# Editing a minibinder against an Arcobacteraceae sensor histidine kinase

The target was a sensor histidine kinase from Arcobacteraceae, possibly a single domain of it.

Target sequence: MKYRNELINNQILQSKIKALENELNPHFLFNALNSISELIYLNQKKAEKATLDLSKFLRNAINKESLVSINTEIKMVKTYLEIENIRFDNNIVLNIHPLVKEDSIKIPKFSIQLLVENAIKHGYKGNKLQIDIKIEKEKIEVTNNGKTIERIVFGTGLTNLQERLFLLNVGKLDYKTYKDKMSFIIYLKGK

Starting binder sequence: MSKEDKYILKVIRSLRTMKFQLEELVYEVKKSGSDSSSENLIEALEEIIELLEILEEKFRGLLN

All structures and changes in binding described here came from computation, not measurement.

## 1. L to I at position 62

Changing L to I at position 62 left predicted affinity about the same. In the binder's second helix, leucine had no consistent partner, whereas isoleucine rested against target L20, and binder M18 picked up target P26. These additions brought no clear benefit, so the starting sequence remained the template, meaning the best design so far and the basis for the next mutant.

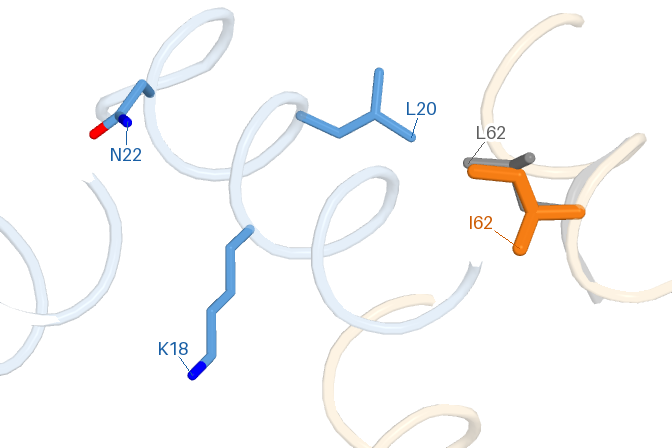
L to I at position 62 near target K18, L20 and N22, with the old side chain gray, the new one orange and target residues blue. In every panel, a dashed line is a polar contact in that particular model; only those that persist from model to model count as bonds in the text.

## 2. F to Y at position 59

F to Y at position 59 was predicted to improve binding. This second-helix phenylalanine had leaned on target L24. Tyrosine lay against target N22 and hydrogen-bonded to the backbone of both N22 and L24, while binder M18 gained contact with target P26.

Tyrosine keeps the aromatic ring and adds a hydroxyl, which probably suited the backbone groups left available where the target's helix gave way to a loop. This mutant became the template.

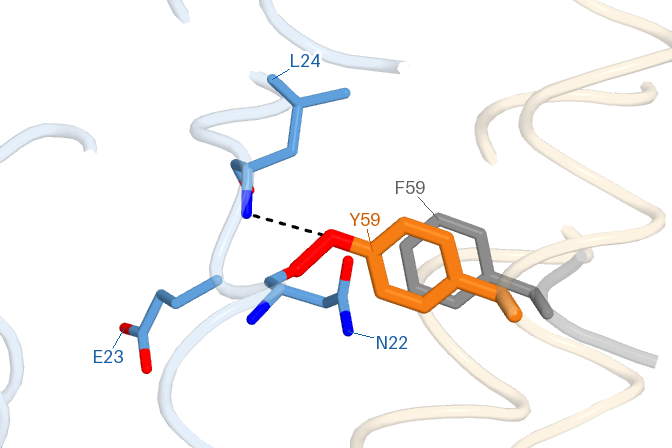
F to Y at position 59, with target N22, E23 and L24.

## 3. L to I at position 25

With L to I at position 25, the modelled interaction got weaker. Leucine in the first helix had fitted against target S37 and I40, but isoleucine only grazed them. Branching closer to the backbone probably put its bulk in a less useful place. New contacts elsewhere, including a salt bridge from binder K58 to target E23, did not compensate, and leucine stayed.

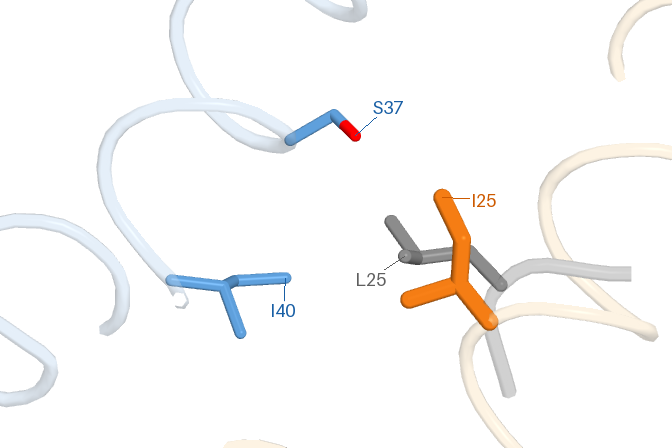
L to I at position 25, with target S37 and I40.

## 4. E to L at position 4

The calculation was indifferent to E to L at position 4. Glutamate, early in the first helix, had made no lasting contact, while leucine reached target K16 and A19. That extra packing apparently mattered little, and the template was unchanged.

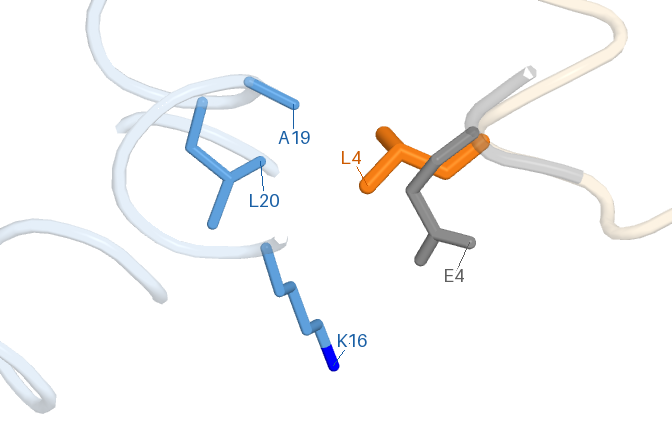
E to L at position 4, beside target K16, A19 and L20.

## 5. L to N at position 41 and E to W at position 47

Combining L to N at position 41 with E to W at position 47 was strongly disfavored by the calculation. In the template's second helix, L41 touched target I40 and Q44, and E47 formed a salt bridge with target R59.

The mutant could not be placed reliably on the target, so its contacts were unknown. Losing a hydrophobic side chain, losing the charge pair or adding a bulky ring could each have contributed. Neither edit was kept.

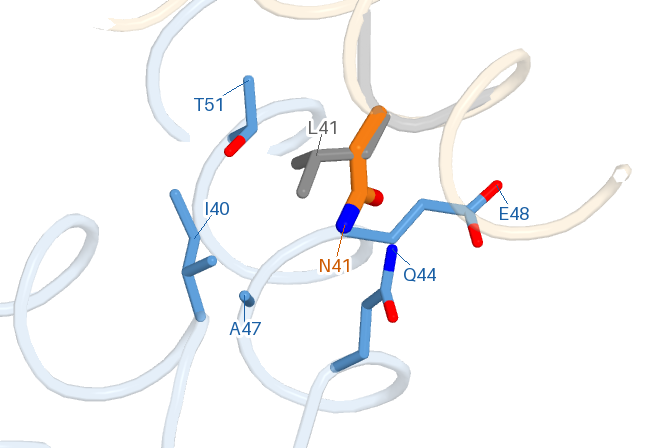
L to N at position 41, laid onto the earlier design's pose, with target I40, Q44, A47, E48 and T51.

## 6. L to M at position 45

Predicted affinity held roughly steady after L to M at position 45. Leucine in the second helix had sat against target T51, whereas the more flexible methionine only brushed T51 and I40. Binder S14 gained target P26, but binder L41 and L51 lost target Q44 and R59, respectively. These shifts may have offset each other, and the edit was not carried forward.

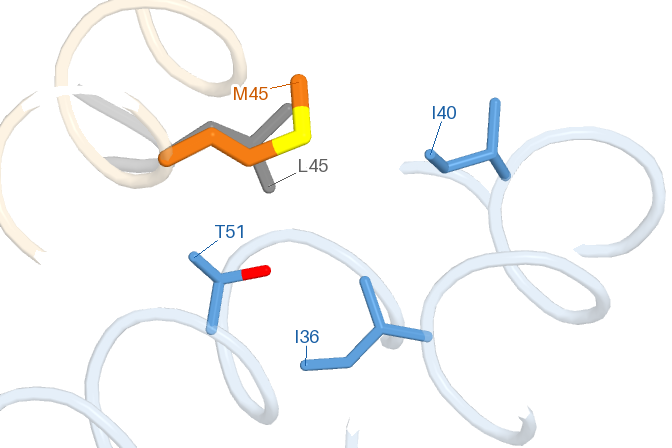
L to M at position 45, with target I36, I40 and T51.

## 7. L to K at position 55

L to K at position 55 was predicted to impair binding severely. This second-helix leucine had made a hydrophobic contact with target I62, and no trustworthy bound arrangement emerged for lysine. A likely explanation was the cost of pushing a charged group into a nonpolar patch. Since the edit came alone, the loss could be assigned to it, and the template kept L55.

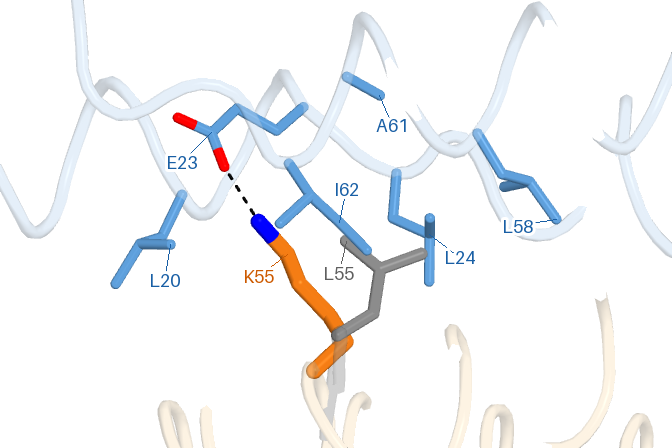
L to K at position 55, with target L20, E23, L24, L58, A61 and I62.

## 8. N to Y at position 40

Predicted affinity decreased with N to Y at position 40. Asparagine in the second helix had scarcely reached target E48, while tyrosine lay against target E48 and L52.

The surroundings also rearranged. Binder S38 lost its hydrogen bond to target Q44, which bonded to the backbone of binder S37 instead. Binder L41 traded target Q44 for E48, and binder A44 lost target L52. The large ring may have displaced better contacts than it supplied, and the edit was dropped.

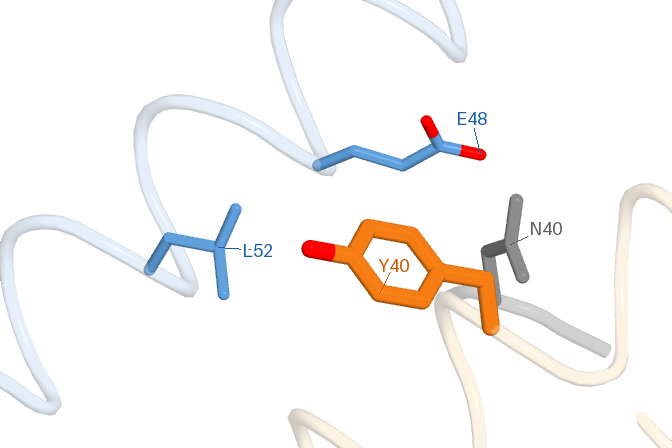
N to Y at position 40, beside target E48 and L52.

## 9. L to V at position 25

L to V at position 25 was disfavored by the calculation. Like isoleucine, valine made only glancing contact with target S37 and I40, where leucine had been well seated. Both beta-branched replacements therefore suggested that hydrophobicity alone was insufficient, and that leucine's reach, or perhaps its greater preference for helices, mattered. The template stayed as it was.

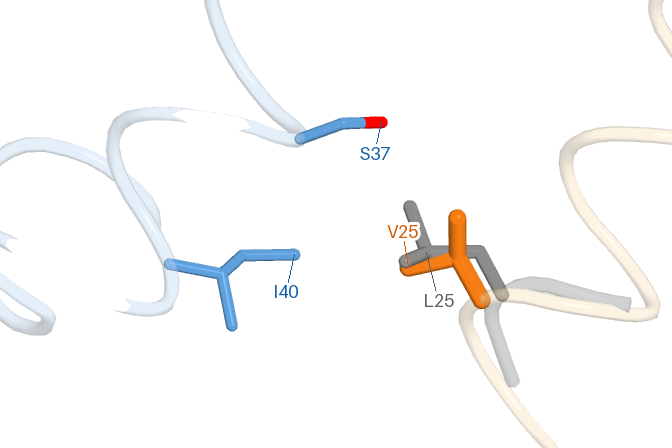
L to V at position 25, with target S37 and I40.

## 10. L to F at position 41 and L to M at position 62

The modelled interaction got much weaker with L to F at position 41 plus L to M at position 62. Binder L41 had contacted target I40 and Q44, while binder L62 skimmed target A19 and N22. The mutant's placement was too uncertain to read new contacts from it. Crowding by phenylalanine was plausible, but neither edit was tested alone, and both were discarded.

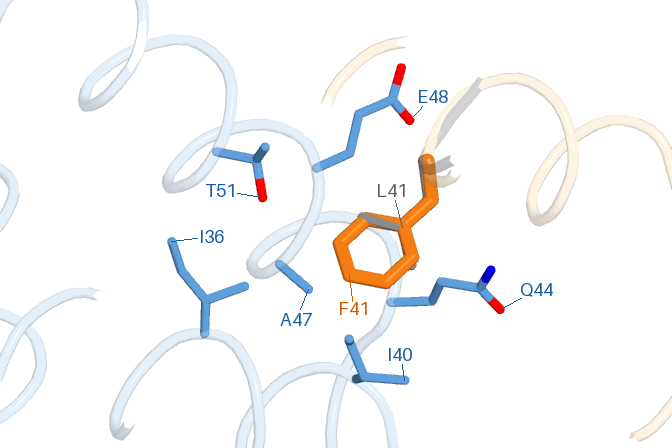
L to F at position 41, laid onto the earlier design's pose, with target I36, I40, Q44, A47, E48 and T51.

## 11. L to T at position 41

L to T at position 41 made little difference to predicted binding. Leucine's contacts with target I40 and Q44 gave way to faint ones with E48 and T51. In the first helix, binder E4 and I8 gained target L13 and binder Y7 hydrogen-bonded to target E21, while binder S14 and M18 lost target F30 and P26, respectively.

Leucine thus appeared replaceable here, another reason not to blame the earlier double mutants simply on its removal. The template nevertheless retained L41.

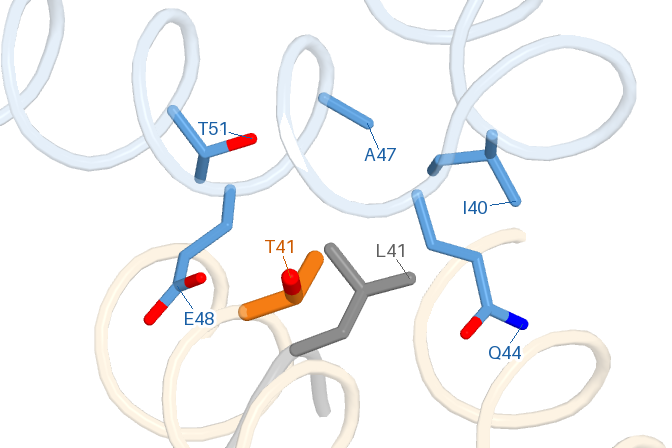
L to T at position 41, with target I40, Q44, A47, E48 and T51.

## 12. S to Q at position 38 and K to Q at position 58

Together, S to Q at position 38 and K to Q at position 58 increased predicted affinity. Both lay in the second helix. Binder S38 had hydrogen-bonded to target Q44, which Q38 hardly touched, and binder L41 also lost that partner.

Binder K58 had contacted target N22 and hydrogen-bonded to it and to the backbone of target A61 and N63, but it sat near the positively charged target K109. Neutral Q58 instead rested on target I62 and hydrogen-bonded to its backbone. Relief of charge repulsion was a reasonable explanation, although the effects of the two edits were not separated. Both entered the template.

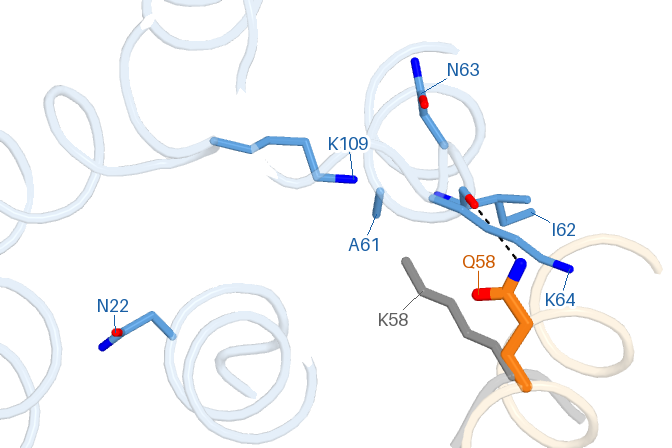
K to Q at position 58, with target N22, A61, I62, N63, K64 and K109.

## 13. L to F at position 52

The calculation favored L to F at position 52. Leucine in the second helix had touched target L58, and phenylalanine kept that contact while extending to target L33. The larger ring probably filled the hydrophobic space between those leucines more completely. Although binder M18 lost target P26, this mutant became the template.

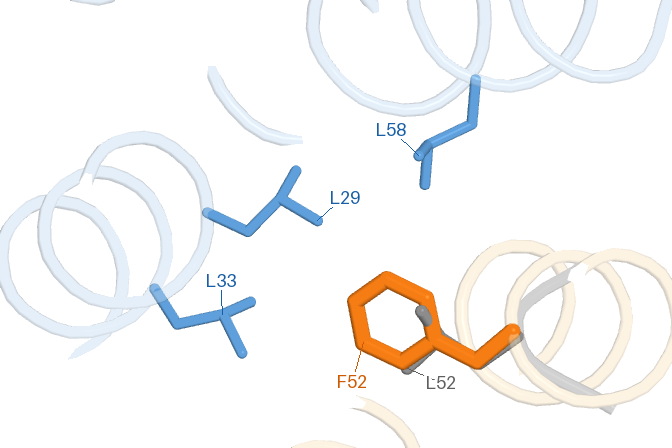
L to F at position 52, among target L29, L33 and L58.

## 14. V to M at position 11

After V to M at position 11, the modelled interaction was about as strong as before. Valine in the first helix had only just reached target L24 and P26, and the longer methionine settled against both. However, binder Y59 lost its hydrogen bond to the target L24 backbone, and binder S14 and L62 lost target P26 and N22, respectively. The gain seemed to come at its neighbors' expense, and the edit was left out.

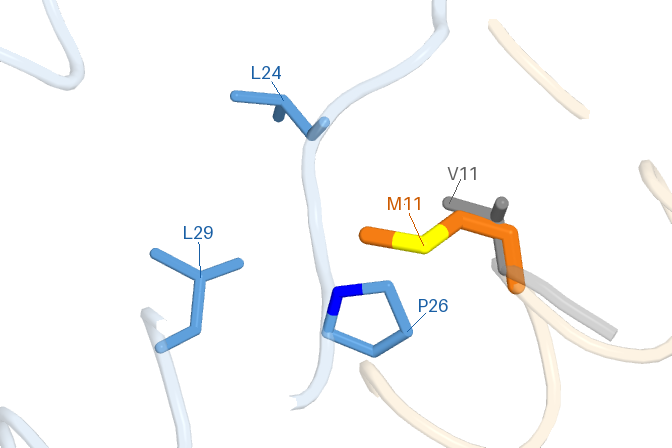
V to M at position 11, with target L24, P26 and L29.

## 15. S to Q at position 37

S to Q at position 37 was predicted to leave binding essentially unchanged. At this second-helix position, both side chains made only marginal contact with target Q44. Binder L41 regained that same residue without evident benefit, and serine was retained.

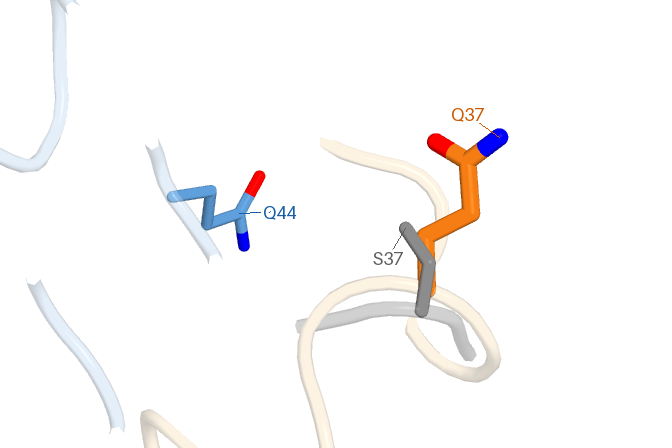
S to Q at position 37, beside target Q44.

## The final design and what the target wants

The best design overall was mutant 13, carrying S to Q at position 38, L to F at position 52, K to Q at position 58 and F to Y at position 59. It was predicted to bind far better than the starting design, and its interface was modelled with confidence.

Final binder sequence: MSKEDKYILKVIRSLRTMKFQLEELVYEVKKSGSDSSQENLIEALEEIIELFEILEEQYRGLLN

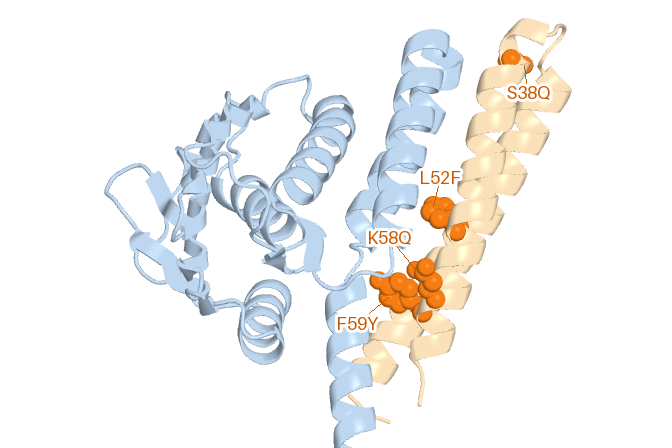
The whole final complex, with the target pale blue, the binder pale orange and side chains that differ from the start as orange spheres.

The predictions favored a hydrophobic face spanning both binder helices. On the first, M18 met target L29, F30 and L33, while binder L25 and V29 covered target I40. On the second, A44, L45, I48 and L51 lined the target helix from T51 to R59, and binder I54 and L55 met target I62. Within this face, the edits supported leucine at position 25, an aromatic ring at 52 and leucine over lysine at 55.

Polar groups were favored where they found partners, most clearly tyrosine at 59 against the backbone of target N22 and L24. Neutral glutamine at 58, near target K109, was favored together with glutamine at 38. Binder E47 kept its salt bridge to target R59, though its contribution was never isolated.

The predictions argued against beta-branched residues at 25, a positive charge at 55 and a bulky ring at 40. They also disfavored asparagine at 41 paired with tryptophan at 47, and phenylalanine at 41 paired with methionine at 62. Extra hydrophobic contact at 4, 11 or 62 brought no clear predicted gain, so a new contact was best judged alongside what happened to those around it.